Scientist: The binder covers a largely helical, hydrophobic surface of the Escherichia coli colicin E1 immunity protein, edged by polar residues.

The target is: MSLRYYIKNILFGLYCTLIYIYLITKNSEGYYFLVSDKMLYAIVISTILCPYSKYAIEYIAFNFIKKDFFERRKNLNNAPVAKLNLFMLYNLLCLVLAIPFGLLGLFISIKNN

The starting minibinder, with two helices, is: SPLEPELADLIKKTEEVAKELAEKEKEYKENPSEEVEEEVFHLALIHNMNIITILTYIVVILHQRYRAAIHAHN

Modelled complex:
């Protein structure tokens, strides 16, 4: 897994993390609640692991459904809004599943080195 | 707690963007051009970013209500 791939795929999680921090800080009279917020730790860890979860999902997909998936993608080339919507959904799912699939992706990344 | 009025305003703004997007998508289908295609893409991008922001607001508000419910029980 390359550094360019990691940077490209961490941006969605960073956006979500920054909005969460903004809303918590805005609604709180002190910043010390950030240290004790378990949900913040979960979002940050998920953001860090999100590029690895994408790597794992793509690794599995290319091994098992590559042939059928390629035949179906022709219609998406003419639908940029549909591509954008699928991009958002894919990123959201990867972020939600980042901890289990990110650890798997990290293992795959280490093994292939 | 000012987050709920902000969420309502954001939902309203996002509905307006969704209407503009639908109108531009219709215009593109009837009269395709690079200029209209770029406008459709920009509206779709704004709409997607607004949806992500709305979801984050909902998570924060639900978390605050859950914590308030726990403290009220004590």

How are its variants judged?

Colleague: Each is compared with the running best. All structures and outcomes here come from computational prediction, and none is measured.

Scientist: Suppose I claim that the E16A, T53I variant is predicted to bind better than the starting design. Do you agree?

Colleague: I agree, and both edits are carried forward. On the binder's second helix, Ile53 keeps Thr53's contact with target Ile19 but gives up its hydrogen bond to target Tyr15, which now bonds to the backbone of binder Met49. A nonpolar side chain plausibly suits this patch. E16A, on the first helix, has no steady target contact but may contribute.

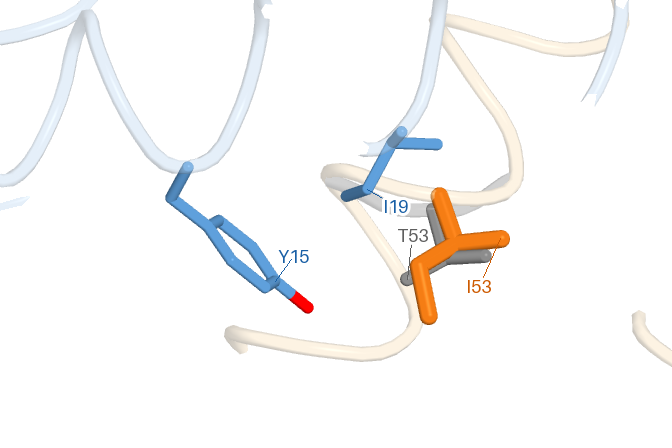
T53I beside target Tyr15 and Ile19, with the old side chain gray, the new one orange and target residues blue. Dashes in these pictures mark polar contacts in a single prediction; the text goes by what most predictions agree on, which may be fewer bonds.

Scientist: Can E20K with T56I be regarded as beneficial?

Colleague: No, the pair is inconsequential for predicted binding and is set aside. Binder position 56 trades target Leu23 for Cys16, keeping Ile19 and Tyr20, while binder position 20 stays off the interface. Contacts form elsewhere, but binder Met49 and Ile53 lose theirs.

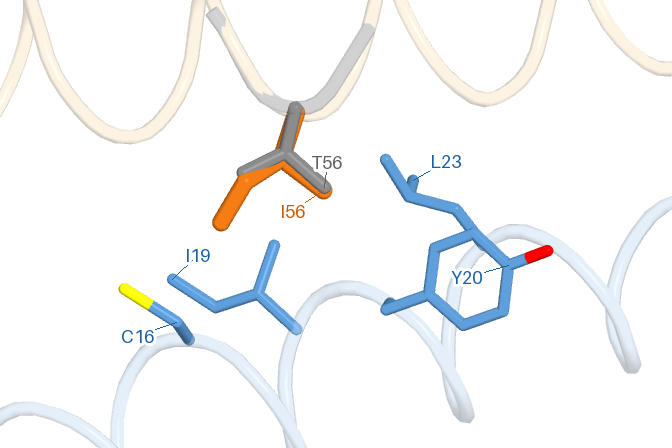
T56I among target Cys16, Ile19, Tyr20 and Leu23.

Scientist: Should I expect I53V with H71I to leave binding intact, or change it?

Colleague: Expect it intact, so the running best stands. The binder's shorter Val53 only grazes target Tyr15 and Ile19, and position 71 has no lasting contact either way. Close packing by Ile53 may be dispensable.

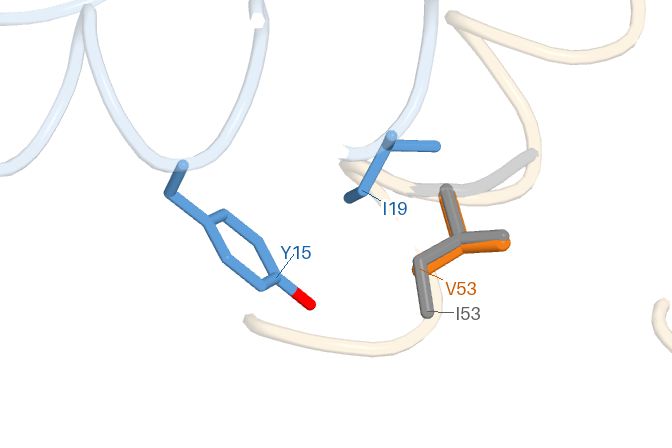
I53V beside target Tyr15 and Ile19.

Scientist: Is the L3Q, E25W version a better binder than the running best?

Colleague: No, it is predicted to be poorer. Binder Leu3 rests against target Asn27, whereas Gln3 hydrogen-bonds to the backbone of target Leu23. Binder Trp25 loses the glutamate's faint touch on target Val81. Either edit could be responsible.

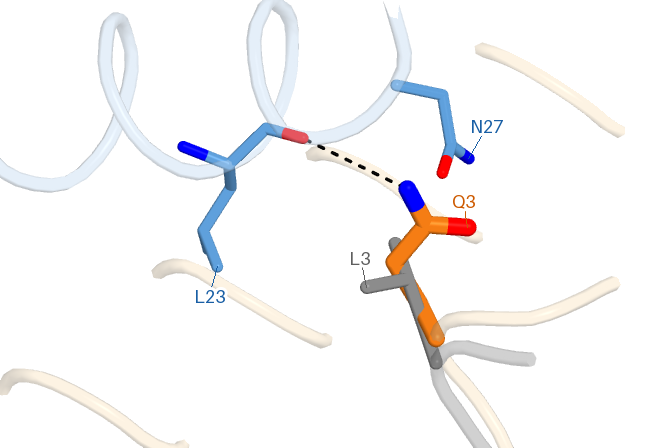
L3Q near target Leu23 and Asn27.

Scientist: My claim is that the L55V, Q64Y variant beats the running best. Agree or disagree?

Colleague: Disagree; its modelled binding is worse. Binder Tyr64 packs against target Ile24 and Asn27 and hydrogen-bonds to the latter, which glutamine only brushes. However, binder Val55 loses leucine's light contact with target Leu92, and the hydrogen bond from binder Met49 and packing from Ile53 disappear. Those central losses may outweigh gains at the edge.

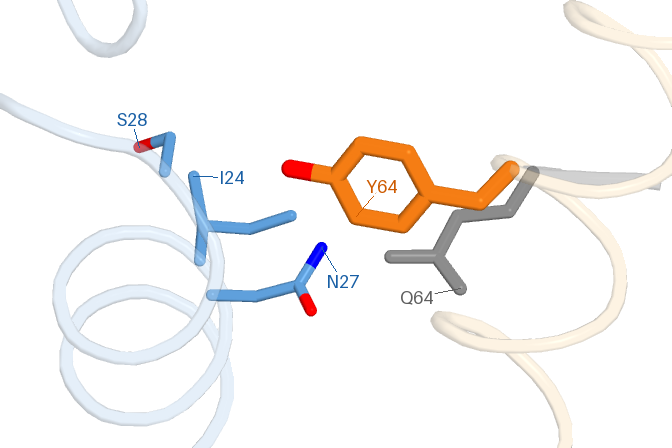
Q64Y beside target Ile24, Asn27 and Ser28.

Scientist: Are F41Y and Y57L together beneficial for engaging the target?

Colleague: No, they are predicted to be detrimental. Binder Phe41 packs against target Leu84, but the more polar tyrosine only skims that residue and Pro80. Binder Leu57 retains tyrosine's contact with target Leu23. Looser packing or the lost ring at 57 could matter, despite new hydrogen bonds elsewhere.

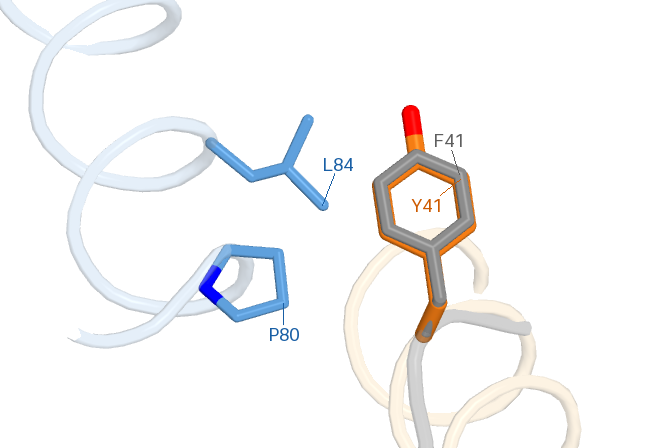
F41Y near target Pro80 and Leu84.

Scientist: Should I expect T56I alone to change binding?

Colleague: Yes, slightly for the better in the prediction, and it joins the running best. Binder Ile56 again exchanges target Leu23 for Cys16 while holding Ile19 and Tyr20. Replacing a hydroxyl with more hydrocarbon probably suits these neighbours, and this time the binder's other contacts survive.

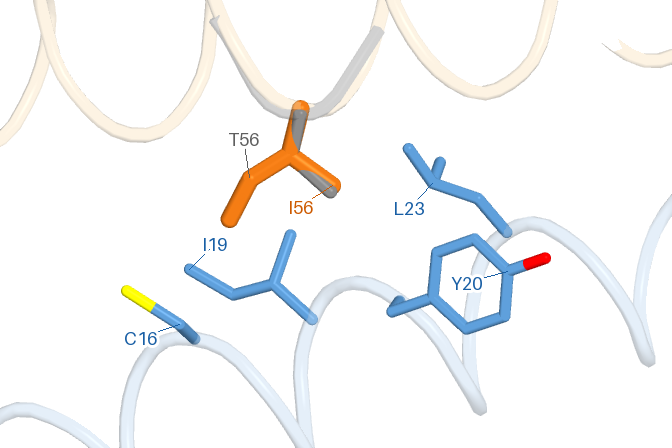
T56I surrounded by target Cys16, Ile19, Tyr20 and Leu23.

Scientist: Is the Y28L version a better binder than that?

Colleague: No, they are predicted to be on par, so Tyr28 stays. Neither side chain at this first-helix position steadily touches the target, and contact shifts farther along the binder bring no net benefit.

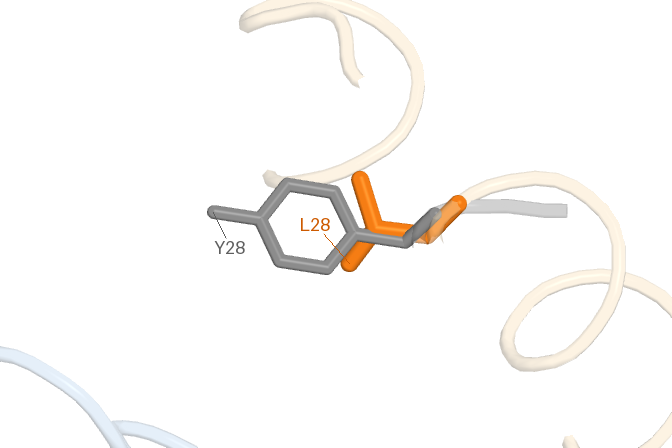
Y28L, with no target residue close enough to draw.

Scientist: Say I claim that M49L with Q64Y improves on the running best. Do you agree?

Colleague: I disagree; computed binding is about equal, and neither is kept. Binder Leu49 preserves the packing and backbone hydrogen bond with target Tyr15, as a backbone bond needs no particular side chain. Binder Tyr64 reaches target Ile24, Asn27 and Phe33, but binder Ile53 loses target Ile19, as in the earlier Q64Y variant.

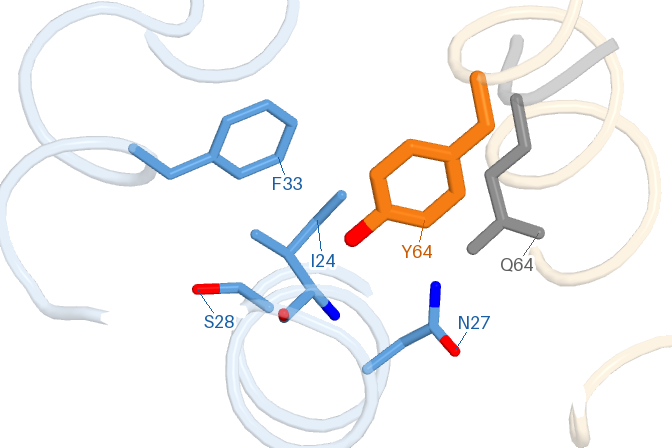
Q64Y near target Ile24, Asn27, Ser28 and Phe33.

Scientist: Can L10F with K19I be considered beneficial?

Colleague: Yes, predicted binding improves, and both are carried forward. Neither first-helix position has a steady target contact before or after, and binder Leu3 loses target Asn27, so contacts don't explain the gain. Better packing between the binder's helices is one possibility.

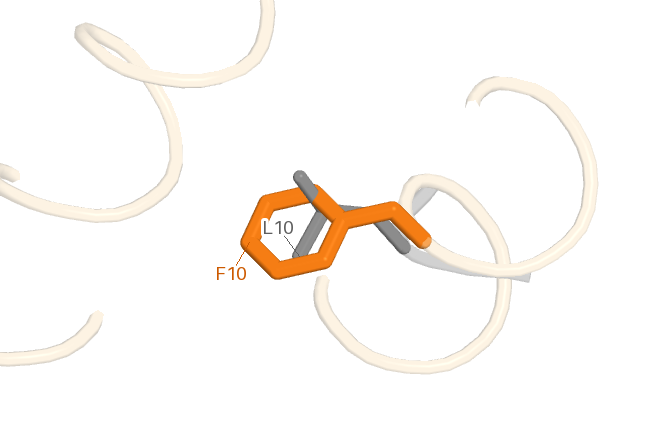
L10F, with no target residue within drawing range.

Scientist: Would D9Y with E25L leave binding intact, or change it?

Colleague: It is expected to change for the worse. Binder position 9 stays off the interface, and Leu25 merely brushes target Val81, as glutamate does. The cost may be indirect, since binder Phe41 parts from target Leu84 and binder Ile53 from target Ile19.

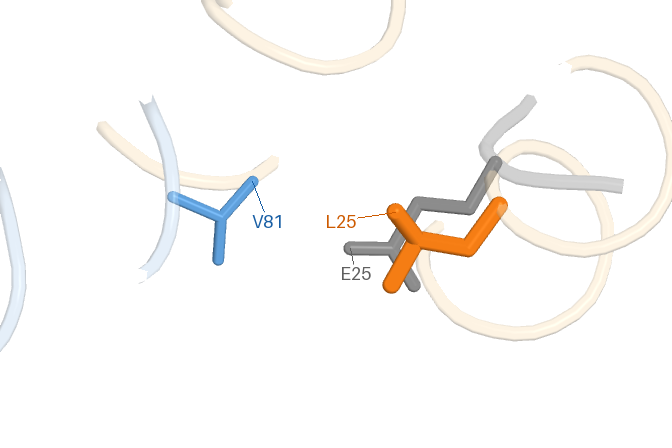
E25L near target Val81.

Scientist: Does the K13E, E20K version bind better than the running best?

Colleague: No, the predictions put them level, and the edits are dropped. Both charge reversals sit on the binder's first helix without steady target partners, which may be why they are tolerated.

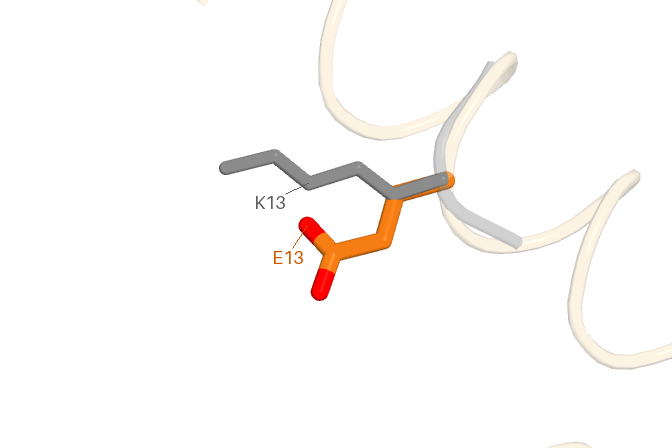
K13E, with no target residue near enough to show.

Scientist: I propose that the Y57L, H63W variant is the better binder. Agree or disagree?

Colleague: Disagree; it is predicted to bind slightly worse. Binder Leu57 still meets target Leu23, and binder Trp63, like histidine, hydrogen-bonds to target Asp37 and lies against Met39. Binder Leu45 loses target Leu84. Both variants containing Y57L fall behind, though neither isolates it.

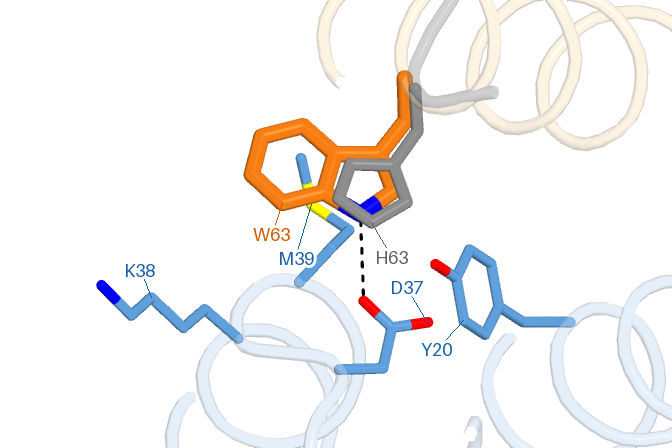
H63W among target Tyr20, Asp37, Lys38 and Met39.

Scientist: Can A8P with A68S be regarded as helpful?

Colleague: No, the pair harms modelled binding. Neither binder position holds a target contact before or after, so the interface offers no clear explanation. Proline lacks the backbone hydrogen a helix uses and may disturb the first helix.

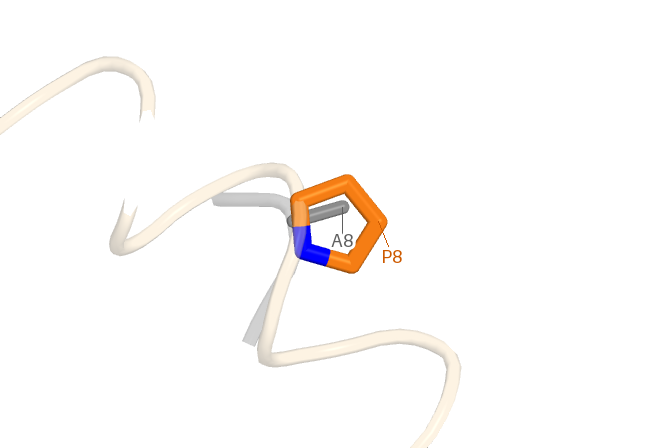
A8P, with no target residue close enough to appear.

Scientist: Should I expect I52V with I53K to alter binding?

Colleague: Yes, expect it to worsen slightly. Binder Val52 still contacts target Phe12 and Tyr15, with a smaller side chain. Binder Lys53 keeps target Ile19 but loses the Tyr15 packing that isoleucine has in the running best. A charge may be unwelcome on this hydrophobic patch.

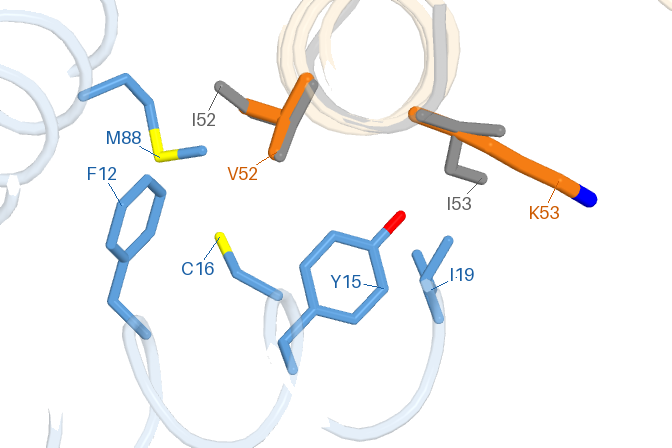
I52V and I53K beside target Phe12, Tyr15, Cys16, Ile19 and Met88.

Scientist: Is the E6W, V40Y version better than the running best?

Colleague: No, it is a slightly poorer binder in the prediction. Binder Trp6 lies against target Lys26 and Asn27 but sacrifices glutamate's salt bridge to that lysine. Binder Tyr40 packs against target Val81, which valine hardly reaches. The lost charge pairing is a plausible cause.

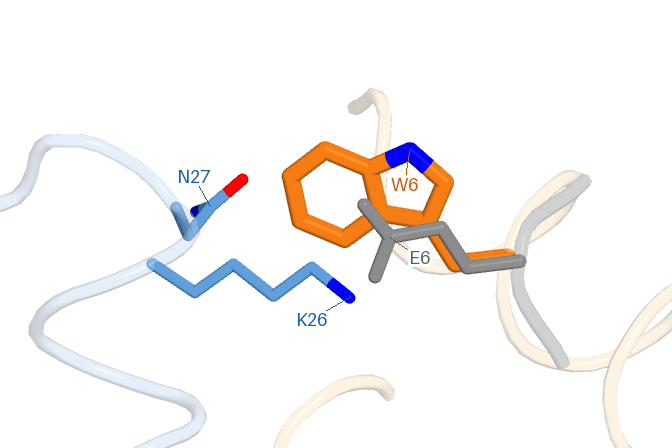
E6W beside target Lys26 and Asn27.

Scientist: Suppose I say that V40W with R67N beats the running best. Do you agree?

Colleague: I agree, though the predicted gain is slight, and both are kept. Binder Trp40 turns a glancing contact with target Val81 into packing. Nearby, binder Glu37 gains target Pro80 and binder Phe41 gains target Val81. Binder position 67 has no steady contact with either side chain.

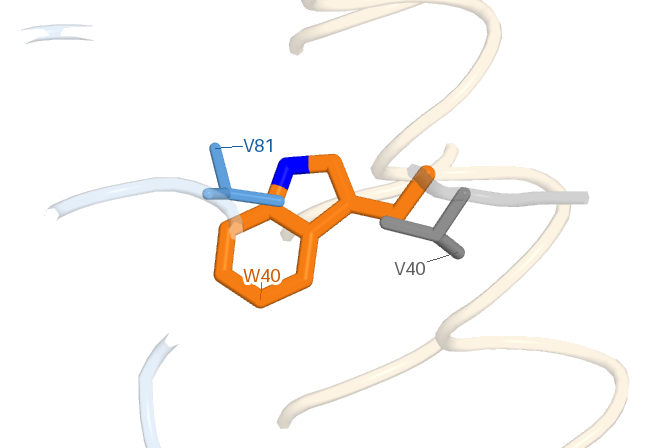
V40W next to target Val81.

Scientist: Can the reversal W40V, keeping Asn67, be regarded as beneficial?

Colleague: No, it is computed to be inconsequential, and Trp40 stays. Binder Val40 again only grazes target Val81, and binder Phe41 loses target Pro80 and Val81. Since that costs little, the preceding gain cannot be assigned to tryptophan alone.

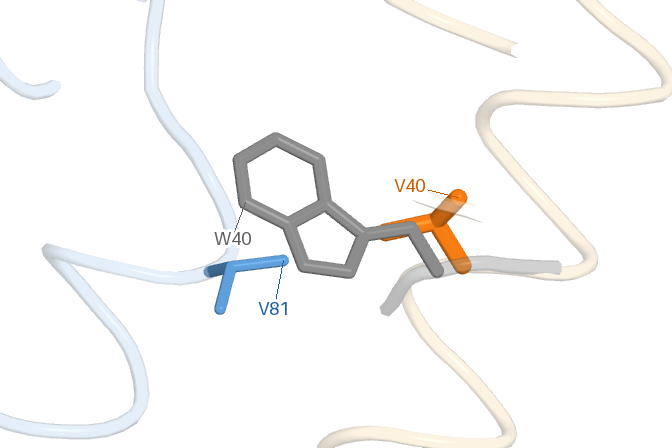
W40V next to target Val81.

Scientist: Which design is best overall?

Colleague: The one carrying L10F, E16A, K19I, V40W, T53I, T56I and R67N. It is predicted to bind far better than the start, with a confidently modelled interface.

Its sequence is: SPLEPELADFIKKTEAVAIELAEKEKEYKENPSEEVEEEWFHLALIHNMNIIIILIYIVVILHQRYNAAIHAHN

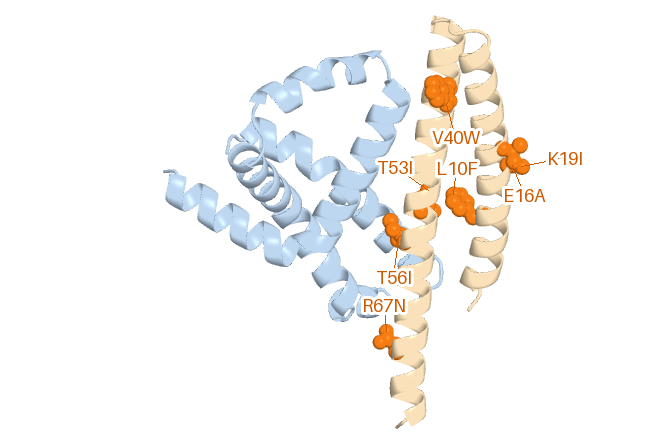
The final complex, with the target pale blue, the binder pale orange and side chains that differ from the start as orange spheres.

Scientist: What does this target want from a binder?

Colleague: The predictions favor a hydrophobic face along the binder's second helix. Met49, Ile52, Ile53, Ile56, Tyr57 and Val60 cover the target helix from Phe12 to Ile24, with isoleucine at 56 the only gain shown in isolation. Binder Trp40, Phe41, Ala44 and Leu45 cover the target patch around Val81 and Leu84, although bulk at 40 seems optional.

Polar partners complete the modelled interface: binder Glu6 with target Lys26, binder Asn48 with target Asn85, and binder His63 with target Asp37. Hydrophobic residues at binder positions 10 and 19 are favored as a pair, despite lacking steady target contacts.

The warnings come from paired edits and are tentative. The predictions disfavor proline in the first helix, charge at 53, losing the salt bridge, and the substitutions tried at binder Leu3, Glu25, Phe41, Leu55 and Tyr57. They favor preserving the central hydrophobic packing over adding contacts at the rim.